The starting design was a nanobody set against a mostly helical surface of a YolD-like family protein from Laceyella, with all three CDRs taking part.

Target sequence: MGSFMQERQERLREEVQSRKLMRVAPVGREKSDVEWSLKQLGMDCMWEKSETGAHTVSVYGELARQTGRMVVIYDKHYRVSECHAFHPCHVDEIEWVKRS

Starting nanobody: QVQLVESGGGLVQPGGSLRLSCVASGFTYDYYVMNWFRQAPGKEREFVAGVISLFDITYYADSVKGRFTVSRDDAKNTVYLQMNSLKPEDTGVYYCKRTDVLAREELWGQGTQVTVSS

Predicted starting complex, target first:
């Protein structure tokens, strides 16, 4: 079961990384500043939906791998209102993307 | 007061190895990018290799891939560049650049000379 233990350790490490990643998107931070920090970390906006006069929902992840790692919800002034991090997965598997 | 200090440069024969160090004072532990650049006389500064701290992702210029390795010792605030199978075209001044992604700050070291010659 060496392979099982390696996979479990990798998942735990990635979960820690995803939770730490949320620190770049604290409530109230401007979208442009969040995106600058994510860009430095090798992450891009992979999917985004904006409703006029309402929320903007953005999925960030590793574009080359088409894997999402974090969803940020911005208020109508483009400031973070919510941030959700998760284990890396394909963007089309993310519940926020599916519901849109 | 935050500073970067490179060390480990020197004169080495083709095929030899050197390990460069880049030591940083004061920074956010997991929220930096460290890049190595080099500049040969009469040429523009070029990217060599780098690491994204949060994900421990290393990446390399094509000219050094397979020969150079980036590694870290976070307890010492140090990033290393292990350079193997050195060639004369690797000669130049090597600089480290640290980007703090939370503070949006960039720092450059003073450079360390690497000379690969017979």
């Amino acid at each position: 079961m060496g392979s099982f233990m390696q996979e479990r350790q990798e998942r735990l490490r990635e979960e820690v990384q995803s939770r730490k990643l949320m620190r770049v998107a604290p409530v109230g931070r401007e979208k442009s500043d969040v995106e600058w920090s994510l860009k430095q970390l090798g992450m891009d906006c992979m999917w985004e939906k904006s409703e006029t006069g309402a929320h903007t929902v953005s999925v960030y992840g590793e574009l080359a791998r088409q894997t999402g790692r974090m969803v940020v919800i911005y208020d109508k002034h483009y400031r973070v209102s919510e941030c959700h991090a998760f284990h890396p997965c394909h963007v089309d598997e993310i519940e926020w993307v599916k519901r849109s | 007061q935050v500073q970067l200090v490179e060390s480990g440069g020197g004169l080495v024969q083709p095929g030899g190895s050197l390990r460069l160090s880049c030591v940083a004072s004061g920074f956010t532990y997991d929220y930096y990018v460290m890049n190595w650049f080099r500049q040969a006389p009469g040429k523009e500064r070029e990217f060599v290799a780098g690491v994204i701290s949060l994900f421990d992702i290393t990446y390399y210029a094509d000219s050094v891939k397979g020969r150079f390795t980036v590694s870290r010792d976070d307890a010492k605030n140090t990033v290393y560049l292990q350079m193997n199978s050195l060639k004369p075209e690797d000669t130049g001044v090597y600089y480290c650049k640290r980007t703090d992604v939370l503070a949006r700050e960039e720092l450059w070291g003073q450079g360390t000379q690497v000379t690969v010659s017979s």

Numbering runs sequentially along each chain, with no antibody scheme. All structures and binding effects here were computed, not measured.

In CDR1, D30 and Y31 met target K20 and R23, while V33 rested on target Q40. CDR2 placed I52, L54 and F55 against a patch including target L21, L41 and M43. In CDR3, V101 lay by target S37, Q40 and L41, L102 touched target R23 and V24, and T99 and R104 leaned on target W36.

## Round 1: position 55

Swapping F to E at position 55 was predicted to impair binding severely. The phenylalanine had packed against target Q17, M43 and R69, whereas the variant could not be placed reliably. Glutamate might pair with arginine, but that apparently could not replace a nonpolar ring beside methionine.

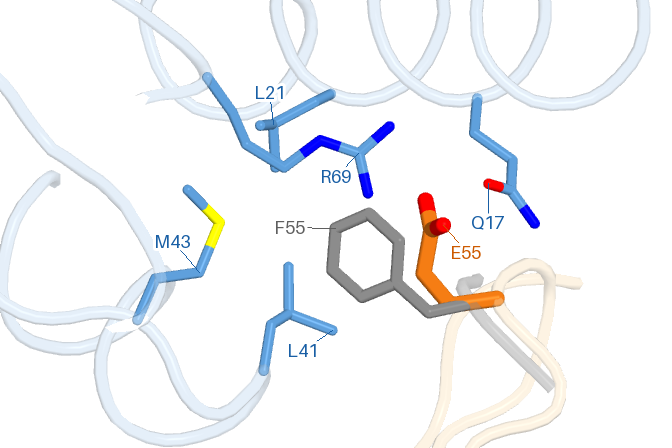
F to E at position 55, overlaid on the earlier pose near target Q17, M43 and R69, with the old side chain gray, the new one orange and target residues blue. Throughout, dashed lines are the polar contacts of just the one model drawn; the discussion ignores those that don't recur across predictions.

## Round 2: position 99

With T to N at position 99, the modelled interface deteriorated sharply. Threonine had rested on target W36, and asparagine gave no trustworthy pose. An amide may be a poor substitute for threonine's branched, methyl-bearing shape against an indole ring.

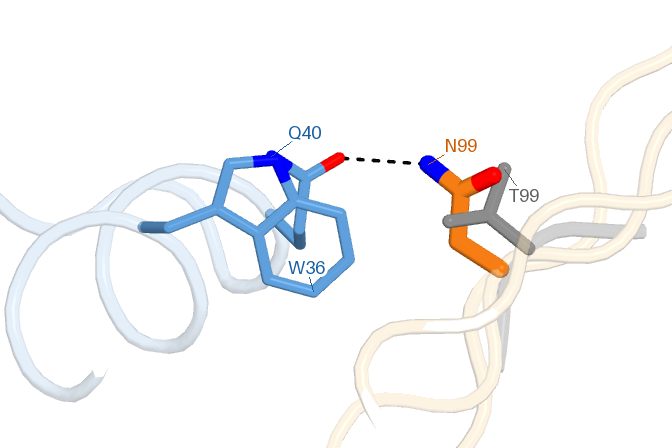
T to N at position 99, with target W36 and Q40.

## Round 3: position 102

The swap of L to Y at position 102 scored far below the starting design. Leucine had fitted against target R23 and V24, but tyrosine left the docking uncertain. A broad, rigid ring may not fit that space.

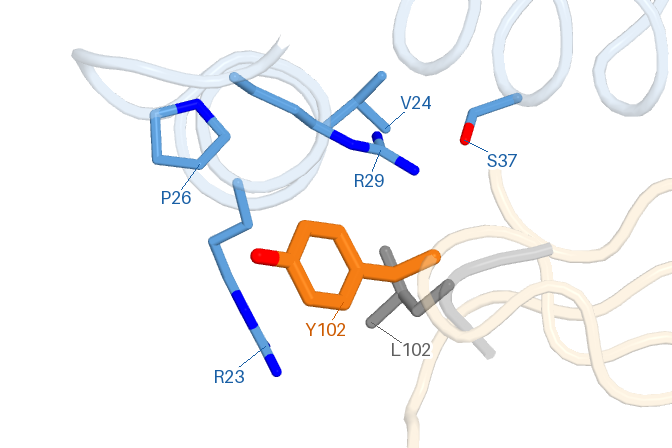
L to Y at position 102, with target R23, V24 and R29.

## Round 4: position 55

Changing F to Y at position 55 was predicted to be strongly deleterious. One added hydroxyl left no dependable pose, where phenylalanine had met target Q17, M43 and R69. Together with the glutamate result, this suggested that the site disfavors polar atoms at the side chain's tip.

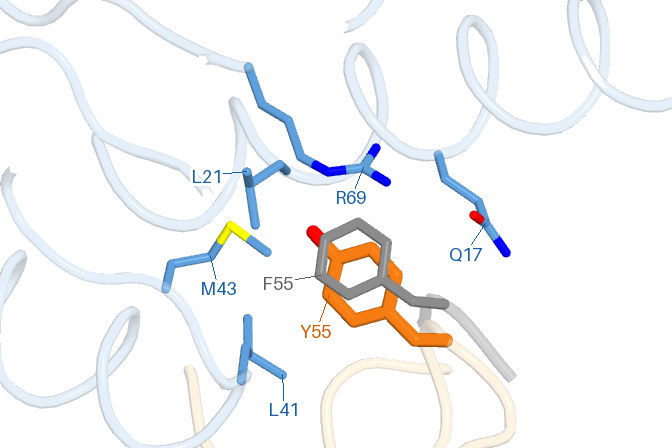
F to Y at position 55, with target Q17, M43 and R69.

## Round 5: position 102

After L to F at position 102, the design scored far below the start. Nothing reliable replaced leucine's packing on target R23 and V24. Since phenylalanine has no hydroxyl, ring size or shape seemed the likelier problem for both aromatics.

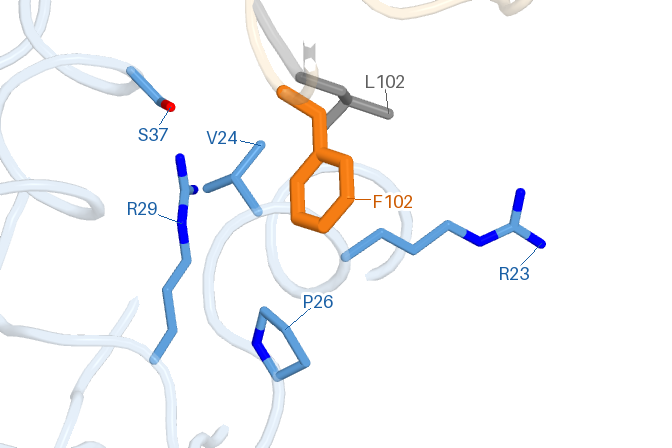
L to F at position 102, with target R23, V24 and R29.

## Round 6: position 30

Replacing D with Q at position 30 made the modelled interface deteriorate greatly. Aspartate had formed a salt bridge with target K20, which neutral glutamine cannot do, and the variant had no convincing pose. The lost charge plausibly mattered, although the side chain also grew longer.

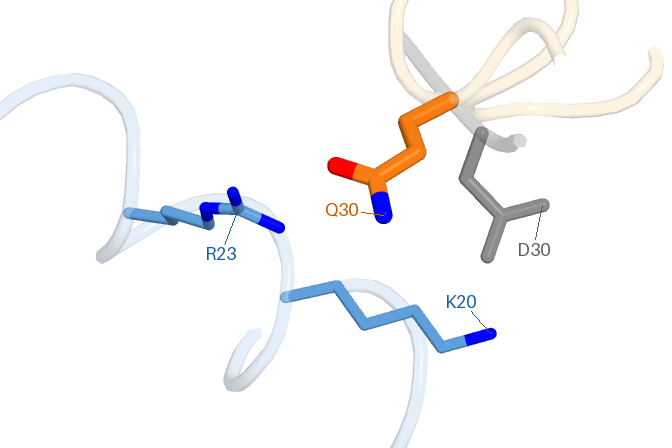
D to Q at position 30, overlaid on the earlier pose near target K20 and R23.

## Round 7: position 57

Swapping I to T at position 57 was predicted to improve binding, and this became the best design so far. Neither residue held a steady contact with the target, so contacts did not explain the gain. A smaller, more polar side chain may have suited CDR2 itself.

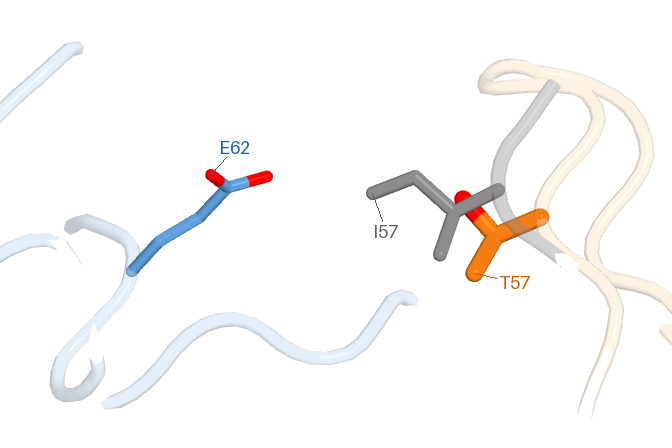
I to T at position 57, with target E62.

## Round 8: position 100

The swap of D to L at position 100 was predicted to be roughly neutral and was not kept. Both residues only grazed target W36. Elsewhere, binder L54 gained a hydrogen bond to target K20, and binder L102 one to target R29, both involving backbone. Binder D30 and Y31 lost their hold on K20, so gains and losses may have cancelled.

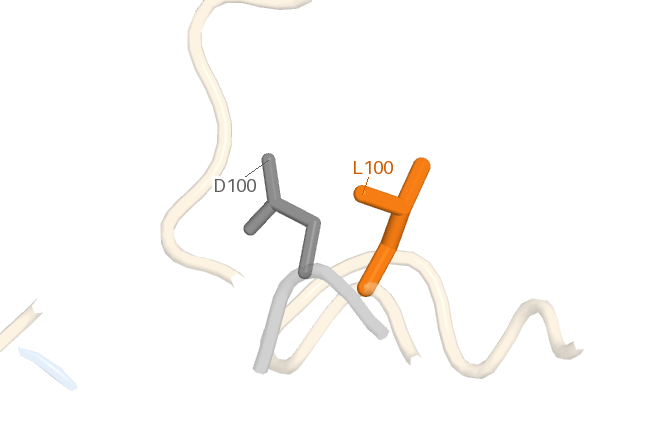
L in place of D at position 100, with no target residue near enough to draw.

## Round 9: position 102

Tried on the design carrying T57, L to Y at position 102 scored far below the best design so far. This time there was a pose: tyrosine packed on target P26 and R29, with a backbone hydrogen bond to R29, instead of on R23 and V24. The ring seemed unable to use leucine's spot, and its new contacts did not compensate.

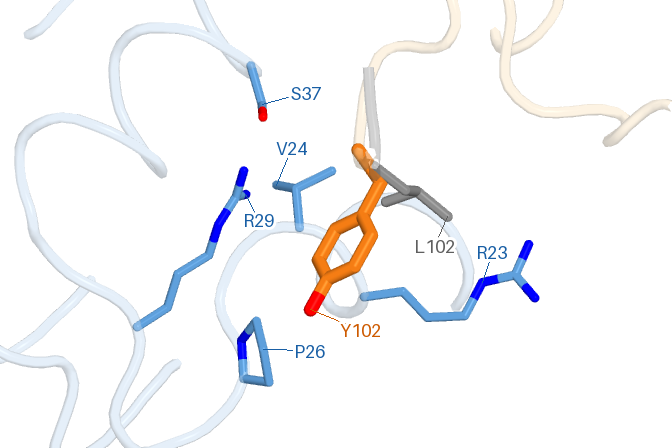
L to Y at position 102, with target R23, V24, P26 and R29.

## Round 10: position 52

Changing I to T at position 52 was predicted to impair binding heavily. Isoleucine had packed on target L41, while the threonine variant could not be docked with confidence. A shorter side chain with a hydroxyl probably covered that leucine poorly.

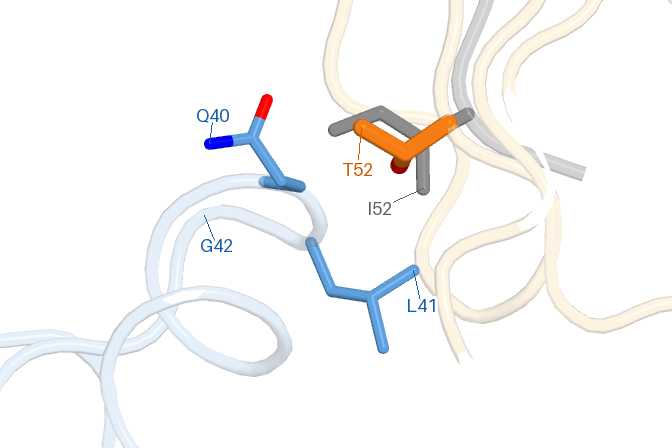
I to T at position 52, with target Q40, L41 and G42.

## Round 11: position 32

With Y to D at position 32, the modelled interface improved, and the swap joined T57 in the best design so far. Neither residue touched the target consistently, and binder V33 even lost its packing on target Q40. The benefit was presumably indirect, perhaps through CDR1 shape or added negative charge toward a basic stretch of the target.

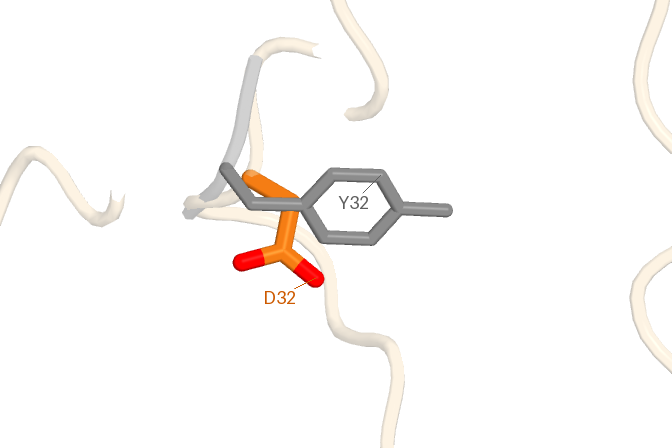
Y to D at position 32, with no target residue close enough to show.

## Round 12: position 103

Going from A to L at position 103 scored about level with the best design so far and was set aside. Neither side chain made lasting target contact, so the extra nonpolar surface apparently had nothing to cover. Binder V33 regained target Q40, without evident benefit.

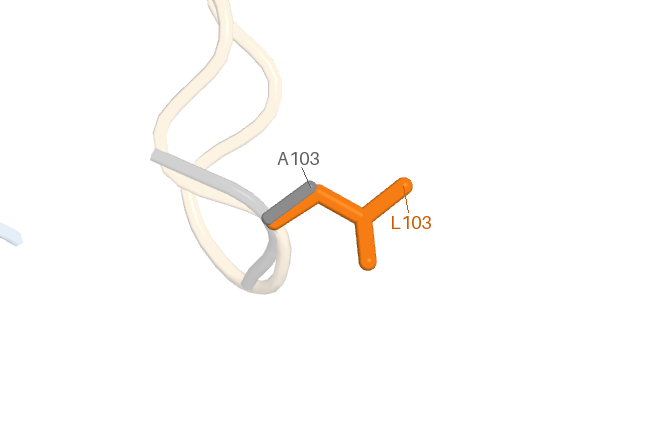
A to L at position 103, with no target residue within drawing range.

## Round 13: position 101

Swapping V to Y at position 101 was predicted to be deleterious. Tyrosine kept valine's backbone hydrogen bond to target S37 and its packing on S37, Q40 and L41, and also reached V24. Binder Y31 gained a hydrogen bond to target R23, and binder L54 picked up L41. However, D30's salt bridge and Y31's hydrogen bond to target K20 disappeared, suggesting that the larger ring shifted the nanobody.

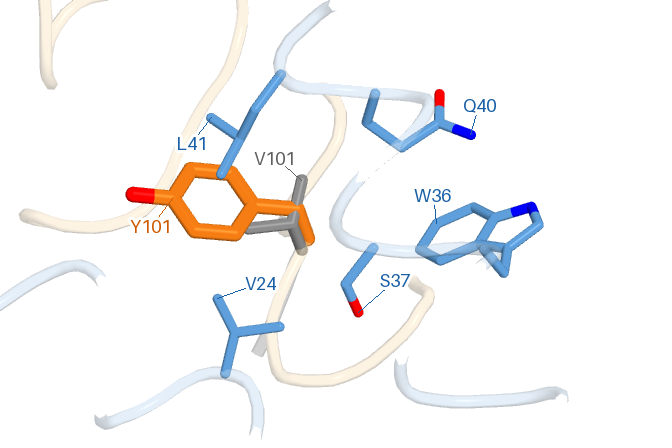
V to Y at position 101, with target V24, S37, Q40 and L41.

## Round 14: position 104

The swap of R to L at position 104 scored above the best design so far and was carried forward with T57 and D32. Arginine had formed a salt bridge with target D33 and packed on W36. Leucine gave up the bridge but packed on target R29, D33 and W36. Binder L102 lost target V24 and gained a backbone hydrogen bond to R29, while binder L54 added packing on L41. Nonpolar packing, or removing a positive charge near R29, may have outweighed the ion pair.

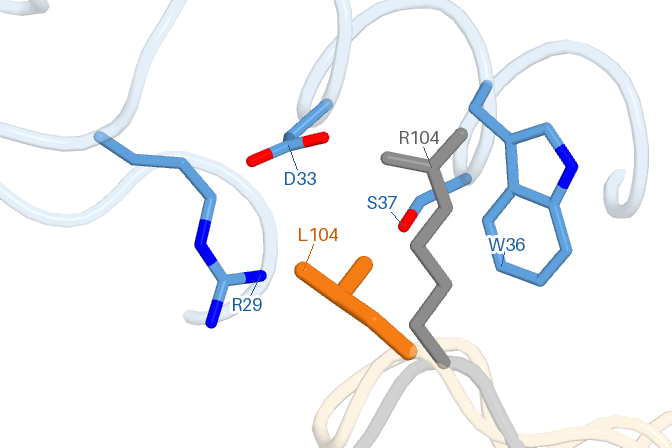
R to L at position 104, with target R29, D33 and W36.

## Round 15: position 101

With V to L at position 101, the modelled interface deteriorated. Leucine retained valine's contacts with target S37, Q40 and L41 and added a backbone hydrogen bond to R29, while binder F55 gained L41. These contacts did not account for the decline. With tyrosine also predicted to hurt, compact, beta-branched valine may simply fit best among the three.

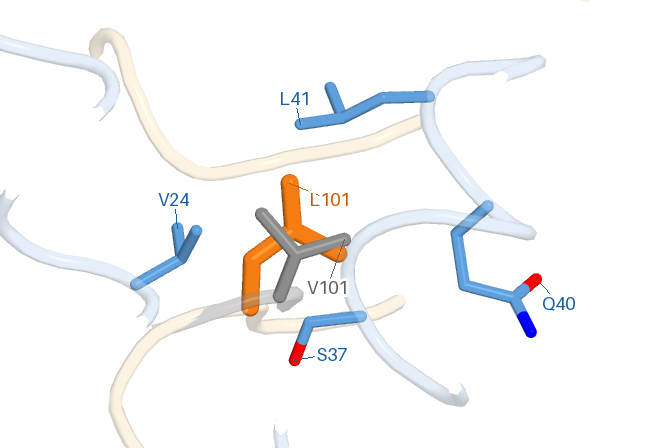
V to L at position 101, with target S37, Q40 and L41.

## Round 16: position 31

Changing Y to N at position 31 was predicted to impair binding. Tyrosine had hydrogen-bonded to the backbone of target K20 and packed on K20, R23 and V24, whereas asparagine only brushed R23. Binder D30 also lost its packing on K20, although binder L102 recovered V24. Asparagine was probably too short to span this stretch of helix.

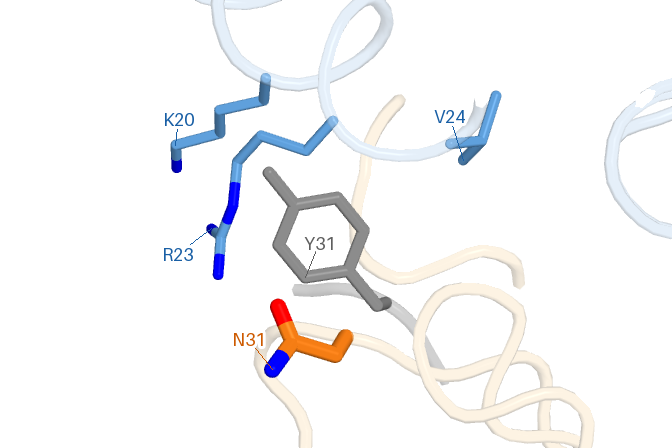
Y to N at position 31, with target K20, R23 and V24.

## What the predictions favor

The overall best design came from round 14, combining Y to D at position 32, I to T at position 57 and R to L at position 104. It scored far above the start, with a confidently predicted interface.

Final nanobody: QVQLVESGGGLVQPGGSLRLSCVASGFTYDYDVMNWFRQAPGKEREFVAGVISLFDTTYYADSVKGRFTVSRDDAKNTVYLQMNSLKPEDTGVYYCKRTDVLALEELWGQGTQVTVSS

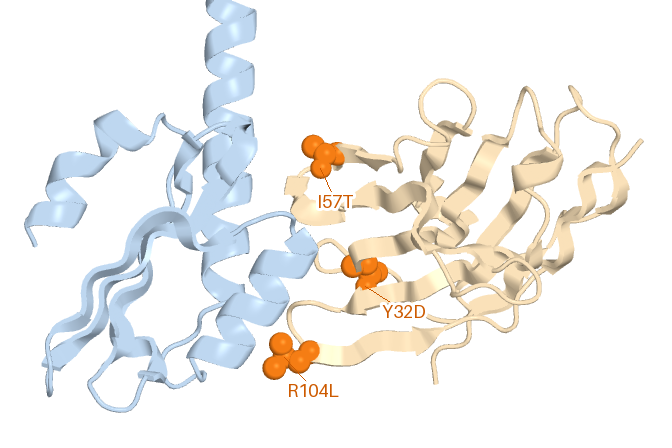
The final complex, with the target pale blue, the binder pale orange and the changed side chains as orange spheres.

Against this target, the predictions favor a nonpolar center: binder I52 and L54 on target L41, F55 by target L21 and M43, and a compact V101 against target S37, Q40 and L41. Around target W36, they favor threonine at binder position 99 and leucine at 104. At target K20 and R23, they favor an acidic D30, a long aromatic Y31 and an aliphatic L102. Smaller, polar residues are preferred at binder positions 32 and 57, despite making no steady contact.

The swaps to avoid, on these predictions, are polar replacements at 52 and 55, the amides tried at 30, 31 and 99, larger side chains at 101 and aromatic rings at 102.